# Editing a minibinder against a peptidoglycan binding-like domain

The target is a peptidoglycan binding-like domain-containing protein from *Prauserella muralis*, and the sequence used here may cover just one domain of it. Its site is a patch of helices and loops where a tryptophan sits among charged and polar side chains.

Target sequence: MAPGTASAYNSYTGAAYVKDSWSTSSAEGVVNLNTNDQSGATCLWQAILWADGAWIADKGRRFYQSDIDGIFGWDSHQATRSWQNRHGLSVDGSAGKYSWARAERQLTYWSGGGDTARTYYRGKKPNGADTGRGFWLTRDSQGRWSFDEPGTGRNIYASYETSTKKSRCL

The starting design is an 83-residue minibinder: QLSEYDRMDQGADFFESLPEESRASIVRLFREYRRERERNSSYSRSSFEDLLRRRWSSIRSSSISDSDLELLAALGEALLQLQ

The two are predicted to dock like this:
Amino acid sequence: MAPGTASAYNSYTGAAYVKDSWSTSSAEGVVNLNTNDQSGATCLWQAILWADGAWIADKGRRFYQSDIDGIFGWDSHQATRSWQNRHGLSVDGSAGKYSWARAERQLTYWSGGGDTARTYYRGKKPNGADTGRGFWLTRDSQGRWSFDEPGTGRNIYASYETSTKKSRCL
Amino acid sequence: QLSEYDRMDQGADFFESLPEESRASIVRLFREYRRERERNSSYSRSSFEDLLRRRWSSIRSSSISDSDLELLAALGEALLQLQ
């Protein structure tokens, strides 16, 4: 990686967006404290943490809608660790290919009109029961994922590009 | 047998069912647990269960079942391990 360049891409494929299947040999790219940490991809990962009710150890609470801001900070790190722990993954606080692949198993596929299909991320407890939380996603004709931000309904592309906007999800 | 992951999650559900002031009090006890473990590595989950039991009447007027108390202690232990 060149000096001064964030990992604004999936390091396995070069894709600028969360794209196609999350569980293939191409594997989805990394979001963590130091990688793609101010991006729409981080915003998507945070929506997953919220949907699954991931616990933030230092705060003694689950991930809230208000924590979905596209900034992968310490709260996201801790919630990712608790999320990984419940799924028997390496507990490193870095959402990489194994974390994305596991999250993909909670997508419910819907048939739709047009060139894209609606998909729903259904939040689950460790025992497989629904949390009652979830959010809609769309994959466009180029395979790029976007999703409806919980609470606002605003559609957000899961770009790896570093954002400087107040809401890094944009 | 319930997995450790399920017990933590059930503990979190119980915790969230409590009034805000009770939750705030319990968060202070989670922090106390962490401090005691840092000071004394022999401070156990059982020690924390005893603390919760001793302090429960100041948290809520209703009693707590042994199973709910154990779930809170499991949550507290899990939070230590995940930090």
């Amino acid at each position: 990686m060149a000096p001064g360049t964030a990992s604004a891409y999936n390091s396995y494929t070069g894709a600028a967006y969360v794209k196609d299947s999350w569980s293939t040999s191409s594997a989805e790219g990394v979001v963590n404290l130091n990688t793609n940490d101010q991006s729409g991809a981080t915003c998507l990962w945070q929506a997953i943490l919220w949907a699954d009710g991931a616990w933030i150890a230092d705060k003694g609470r689950r991930f809230y809608q208000s924590d979905i801001d596209g900034i992968f900070g310490w709260d996201s790190h801790q919630a990712t660790r608790s999320w990984q722990n419940r799924h028997g993954l390496s507990v490193d606080g870095s959402a990489g290919k194994y974390s994305w692949a596991r999250a993909e198993r909670q997508l419910t596929y819907w048939s739709g009109g047009g060139d894209t299909a609606r998909t729903y991320y259904r939040g689950k407890k460790p025992n497989g029961a629904d949390t009652g939380r979830g959010f809609w996603l769309t994959r466009d004709s180029q395979g790029r994922w976007s999703f409806d931000e919980p609470g606002t309904g605003r559609n957000i592309y899961a770009s790896y590009e570093t954002s400087t906007k107040k809401s890094r999800c944009l | 047998q319930l997995s450790e992951y399920d017990r933590m999650d059930q503990g979190a559900d119980f915790f969230e069912s409590l009034p805000e002031e009770s939750r705030a009090s319990i968060v202070r006890l989670f922090r106390e647990y962490r401090r005691e473990r840092e000071r004394n590595s022999s401070y156990s989950r059982s020690s924390f269960e005893d603390l919760l039991r001793r302090r429960w009447s100041s948290i809520r007027s209703s009693s707590i079942s042994d199973s709910d108390l154990e779930l809170l202690a499991a949550l507290g232990e899990a939070l230590l391990q995940l930090q």

All structures and outcomes here are computed, so statements about binding describe the quality of a predicted interface, untested by experiment.

The binder meets the target mainly through helices 1 and 4. Both touch target Trp55 and Asn85, and helix 1 also reaches the loop carrying target Arg62. In each step, a script makes an edit to the best design so far, called the reference.

## Along helix 4

Step 1. What does Leu79→Tyr do in the binder's helix 4?

Prediction: The variant comes out ahead. Leu79 rests against target Trp55 and Ala57, whereas tyrosine keeps only Ala57, and binder Leu82 loses its backbone hydrogen bond to target Arg81. These losses do not explain the gain, although a broad ring may cover the small alanine well. Tyr79 is carried forward in the new reference.

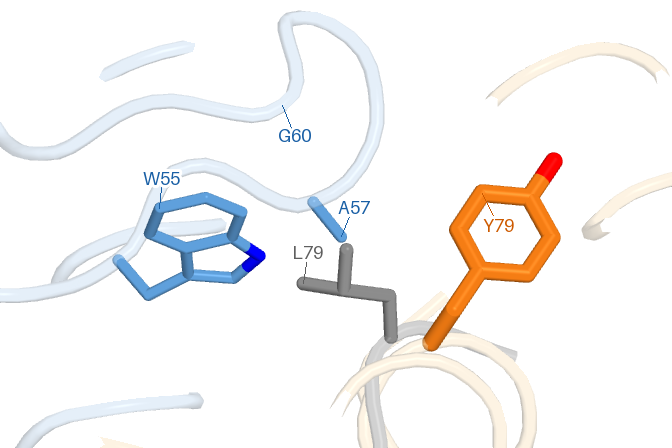
Leu79→Tyr, with the old side chain in gray, the new one in orange, and target Trp55, Ala57 and Gly60 in blue. Dashes in these pictures mark polar contacts in a single prediction; a bond that most other predictions lack is treated as absent in the text.

Step 2. How does Leu82→Ile fare at the end of the same helix?

Prediction: It is inferior by the score, and leucine stays. Leu82 touches target Ser82 and Asn85. Isoleucine keeps Ser82, trades Asn85 for Ala57 and Gln78, and restores the backbone bond to Arg81, while binder Tyr5 loses touch with target Pro126. Branching closer to the backbone may shift the packing unfavorably despite the added contacts.

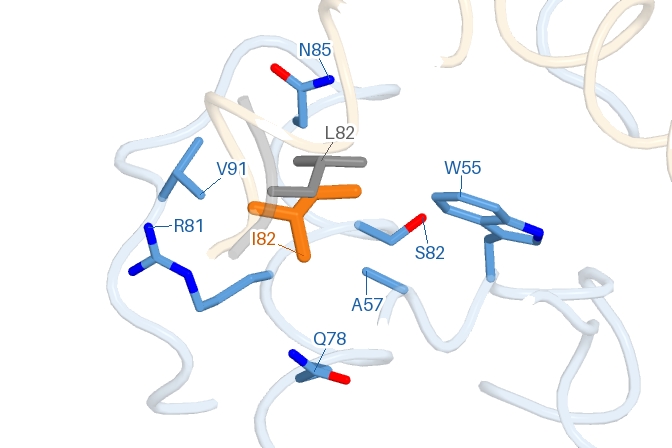
Leu82→Ile beside target Ala57, Gln78, Arg81, Ser82 and Asn85.

Step 3. What follows from Ala78→Phe, a turn earlier?

Prediction: Predicted binding is greatly reduced, so the reference stands. Ala78 has no steady contact with the target, yet with phenylalanine there the binder cannot be placed with confidence. The large ring may crowd the interface or the binder's own helices.

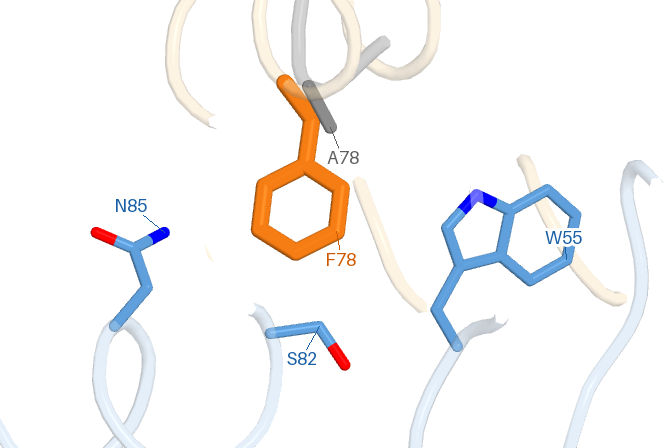
Ala78→Phe with target Trp55, Ser82 and Asn85.

Step 4. And Leu75→Tyr, another turn back?

Prediction: This edit is predicted to be severely damaging and is dropped. Leu75 lies against target Trp55, a natural partner for an aliphatic side chain. The tyrosine variant has no reliable binding geometry, suggesting that a longer, rigid ring with a polar tip fits poorly here.

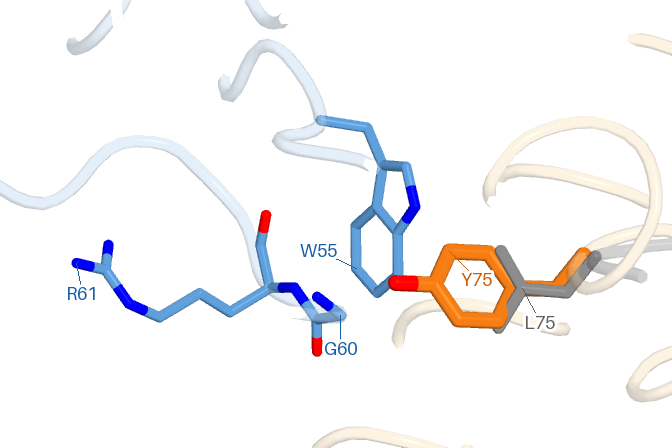
Leu75→Tyr laid onto the reference pose, with target Trp55, Gly60 and Arg61.

## Helix 1 and the Arg62 loop

Step 5. What happens with Asp13→Trp in the binder's helix 1?

Prediction: The variant comes out far behind, and aspartate is retained. Asp13 forms a salt bridge with target Arg62. Tryptophan can stack against arginine in principle, but here the complex becomes uncertain, perhaps through lost charge, added bulk or both.

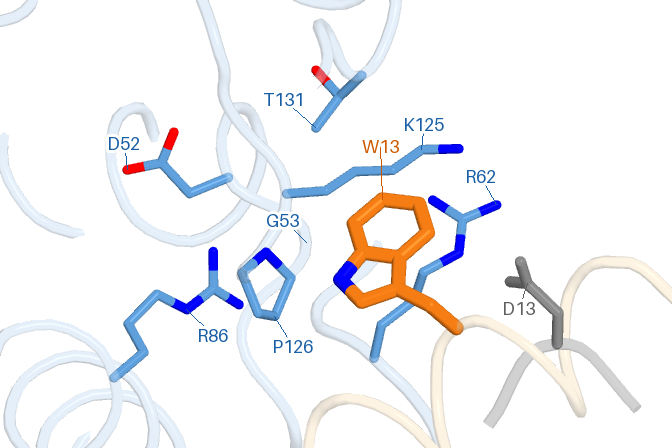
Asp13→Trp among target residues including Arg62, Lys125 and Pro126.

Step 6. How does Asp9→His compare, one turn away?

Prediction: It is far inferior by the score and is set aside. Asp9 holds target Arg62 through a salt bridge and a backbone hydrogen bond, and also touches target Pro126. With histidine, no dependable arrangement emerges. A mostly neutral ring probably cannot replace the carboxylate.

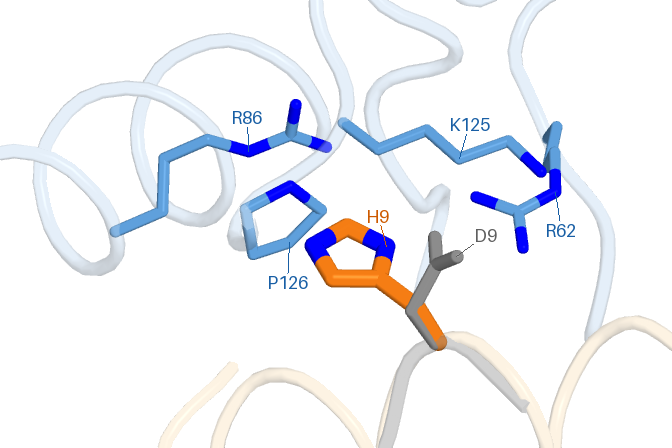
Asp9→His superimposed on the reference pose, near target Arg62, Arg86, Lys125 and Pro126.

Step 7. What about Glu16→Tyr, farther along the helix?

Prediction: Predicted binding drops sharply, so Glu16 remains. The glutamate touches target Trp55, pairs with the charge of Arg62 and hydrogen bonds to that arginine's backbone. Tyrosine can form hydrogen bonds but is uncharged, which may be why the binder's placement becomes doubtful.

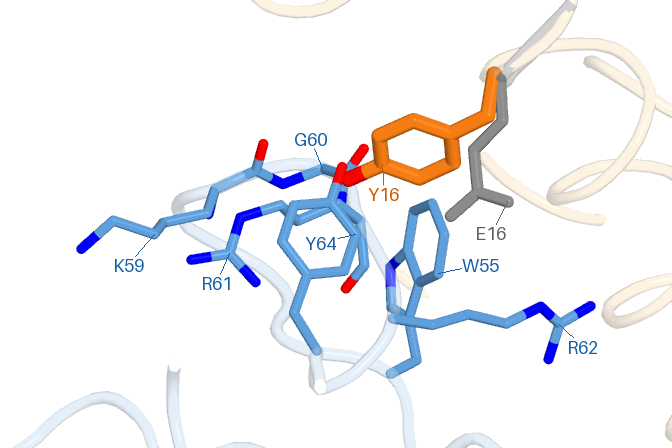
Glu16→Tyr laid onto the reference pose, with target Trp55, Arg61, Arg62 and Tyr64.

## Around Trp55 and Ala57

Step 8. Does Ala12→Val in helix 1 change anything?

Prediction: The edit is predicted to be tolerated, with no clear gain, and is not adopted. Alanine touches target Trp55, and valine reaches Arg62 as well. Meanwhile binder Leu82 gains contact with Trp55 and binder Phe15 loses it, so the extra bulk seems merely to redistribute the packing.

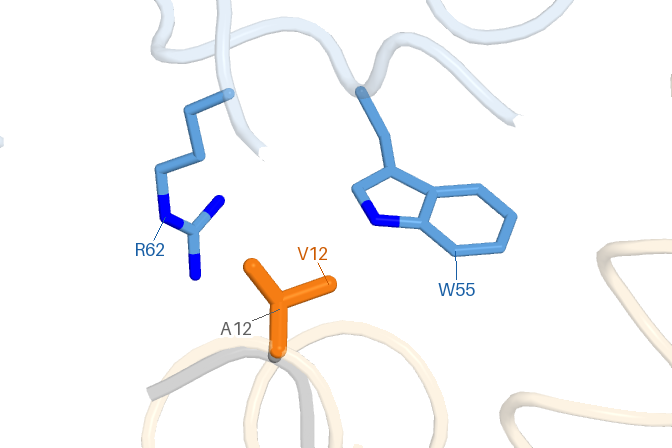
Ala12→Val next to target Trp55 and Arg62.

Step 9. What is the effect of Tyr79→Phe, which removes a hydroxyl from helix 4?

Prediction: Predicted binding is essentially unchanged, and the reference keeps tyrosine. Either ring sits against target Ala57. This suggests that the benefit in step 1 comes from the aromatic ring, with little owed to the hydroxyl at this stage.

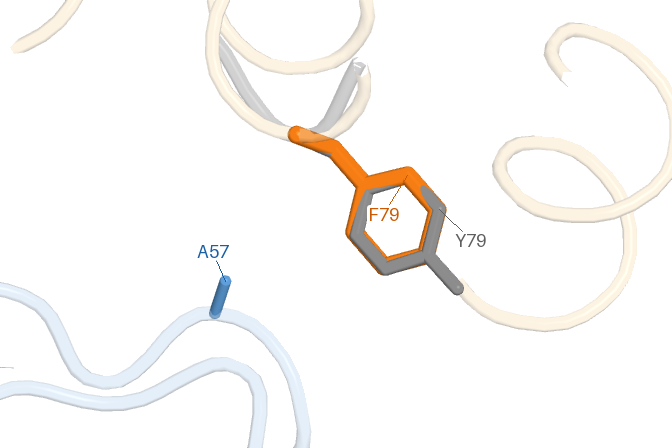
Tyr79→Phe beside target Ala57.

## The length of helix 1

Step 10. Where does the charge reversal Glu16→Arg leave the design?

Prediction: It lands far behind the reference and is discarded. Glutamate's salt bridge to target Arg62 is no longer possible, and the model finds no convincing way to dock the binder. Repulsion may contribute, but since neutral tyrosine also fares badly, the missing acid is the simplest shared explanation.

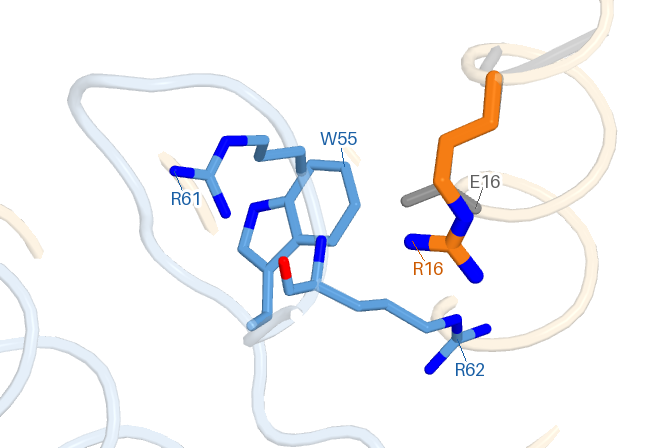
Glu16→Arg overlaid on the reference pose, with target Trp55, Arg61 and Arg62.

Step 11. How does Tyr5→Glu play out near the start of the helix?

Prediction: Predicted binding is reduced, and Tyr5 stays. The tyrosine hydrogen bonds to the backbone of target Asn85 and leans on Arg86 and Pro126. Glutamate leaves the pose uncertain, even with an arginine nearby. This position appears to rely on the ring's surface, its hydrogen bond, or both.

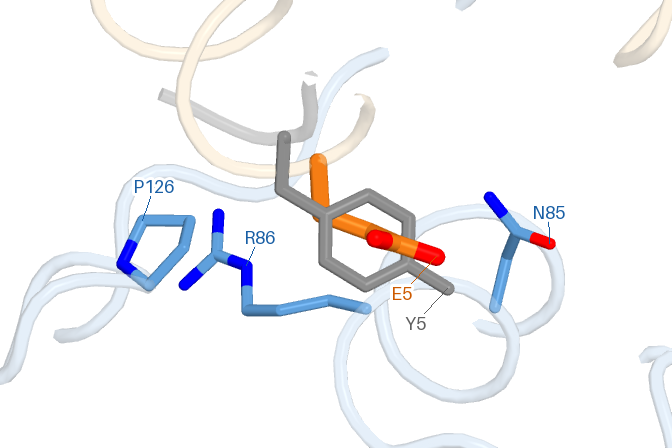
Tyr5→Glu with target Asn85, Arg86 and Pro126.

Step 12. What if Asp9→Gly removes that side chain altogether?

Prediction: The edit is predicted to be highly damaging and is not kept. Without the aspartate that engages target Arg62 and Pro126, the binder has no trustworthy placement. Glycine may also loosen the helix, but similar results for a larger and a smaller replacement point to the lost carboxylate.

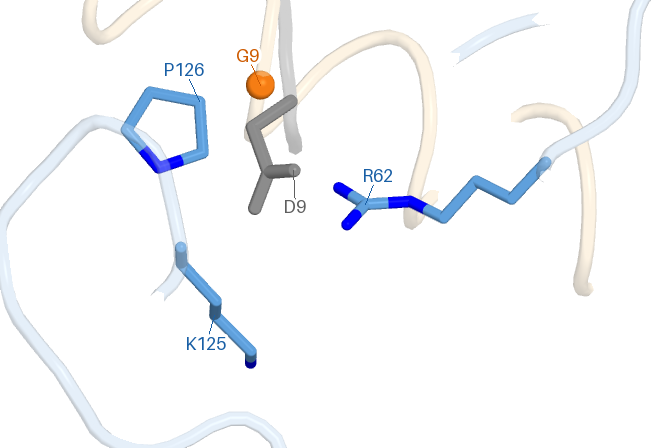
Asp9→Gly near target Arg62, Lys125 and Pro126.

Step 13. What comes of Phe15→Met, also in helix 1?

Prediction: Predicted binding is greatly improved. Methionine touches target Trp55 and Gly60 just as phenylalanine does, but contacts appear elsewhere: binder Ala12 with target Arg62, binder Glu16 with target Arg61, and Val27 of binder helix 2 with target Asp58. A slimmer, flexible hydrophobic side chain may let the surrounding surface settle closer. Met15 joins Tyr79 in the reference.

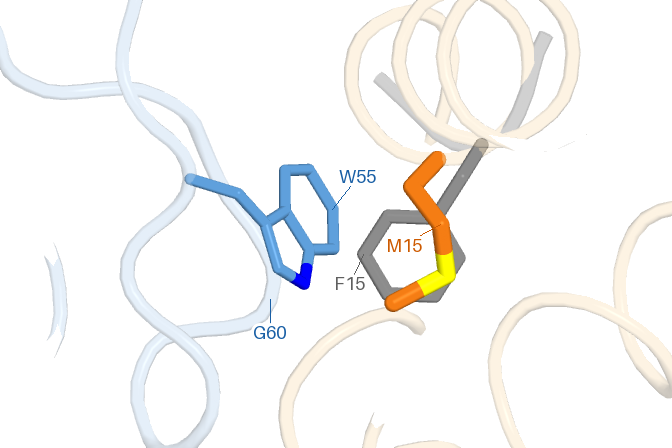
Phe15→Met against target Trp55 and Gly60.

## Helix 4 and its tip

Step 14. How does Leu75→Tyr behave with Met15 present?

Prediction: It comes out far behind again, and leucine is kept. This time the complex can be interpreted, and tyrosine touches target Trp55 as leucine does. Binder Asp6 gains target Asn127 and binder Met8 gains Trp55, but binder Met15, Ala12 and Tyr79 lose target Trp55, Arg62 and Asp58, respectively. Together with step 4, this suggests that the ring disturbs the fit around the tryptophan.

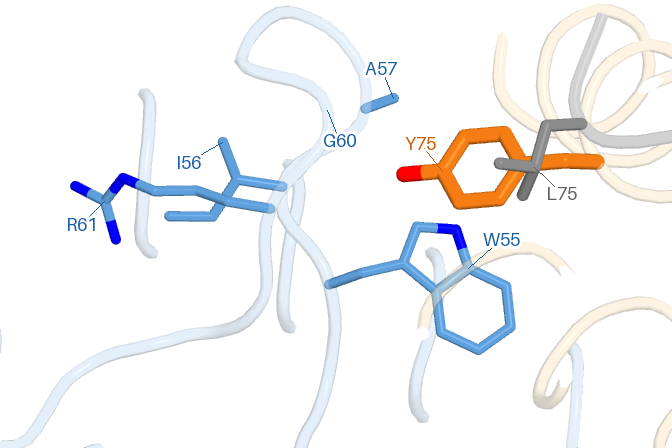
Leu75→Tyr with target Trp55, Ile56, Ala57, Gly60 and Arg61.

Step 15. What does Gln81→Asp do near the binder's C terminus?

Prediction: The two designs are about level by the score, so glutamine stays. Both residues make a backbone hydrogen bond to target Arg81, but the shorter aspartate lacks glutamine's bond to target Asn85. That bond may matter little, or the added charge may offset its loss.

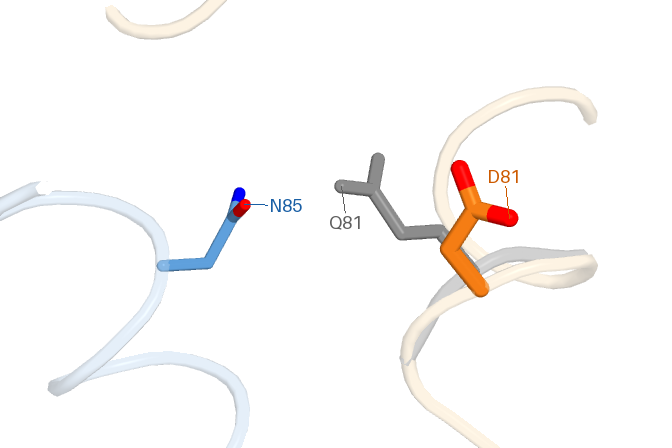
Gln81→Asp beside target Asn85.

Step 16. And Leu82→Tyr, next door?

Prediction: Predicted binding is about the same, and the reference holds. Tyrosine preserves the backbone bond to target Arg81 and the contact with Asn85, exchanging Ser82 for Val91. Binder Gln83 picks up target Ala57 and Gln78, hydrogen bonding to the latter. In return, binder Ala12 and Tyr79 lose target Arg62 and Asp58, respectively, and binder Gln81 loses its backbone bond to target Arg81. The changes seem to cancel.

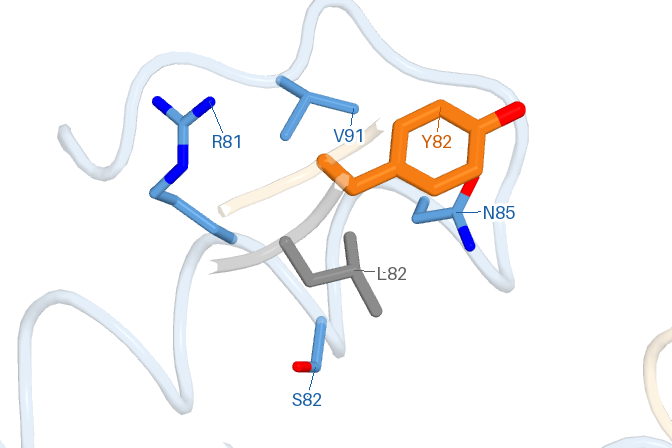
Leu82→Tyr among target Arg81, Ser82, Asn85 and Val91.

## The whole interface

The best design is the one from step 13, carrying Phe15→Met/Leu79→Tyr. It comes out far ahead of the start in the prediction, and its interface is modelled with confidence.

Final sequence: QLSEYDRMDQGADFMESLPEESRASIVRLFREYRRERERNSSYSRSSFEDLLRRRWSSIRSSSISDSDLELLAALGEAYLQLQ

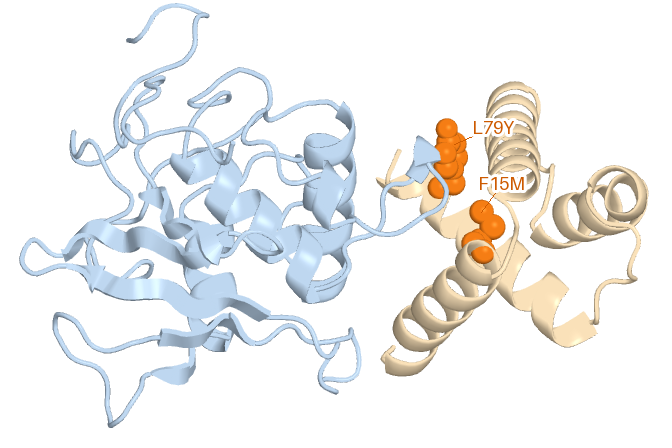
The final complex, with the target in pale blue, the binder in pale orange, and the side chains from Phe15→Met/Leu79→Tyr as orange spheres.

The predictions favor a row of acids facing target Arg62: binder Asp9, Asp13 and Glu16, on successive turns of helix 1. Every replacement tried there removes the negative charge and is predicted to be very damaging. At binder position 5, by target Asn85 and Arg86, they prefer tyrosine to glutamate.

Around target Trp55, they favor nonaromatic hydrophobic side chains on the binder: methionine at 15, leucine at 75, and alanine or valine at 12. Over target Ala57, an aromatic ring at binder position 79 is predicted to be advantageous. In the final model, Tyr79 also hydrogen bonds to target Asp58, which forms a salt bridge with binder Arg31, a pairing that no step tests.

The binder's tip is more forgiving in the predictions, accepting aspartate at 81 or tyrosine at 82. The edits to avoid are isoleucine at 82 and, above all, tyrosine at 75, phenylalanine at 78 and the loss of any acid facing target Arg62.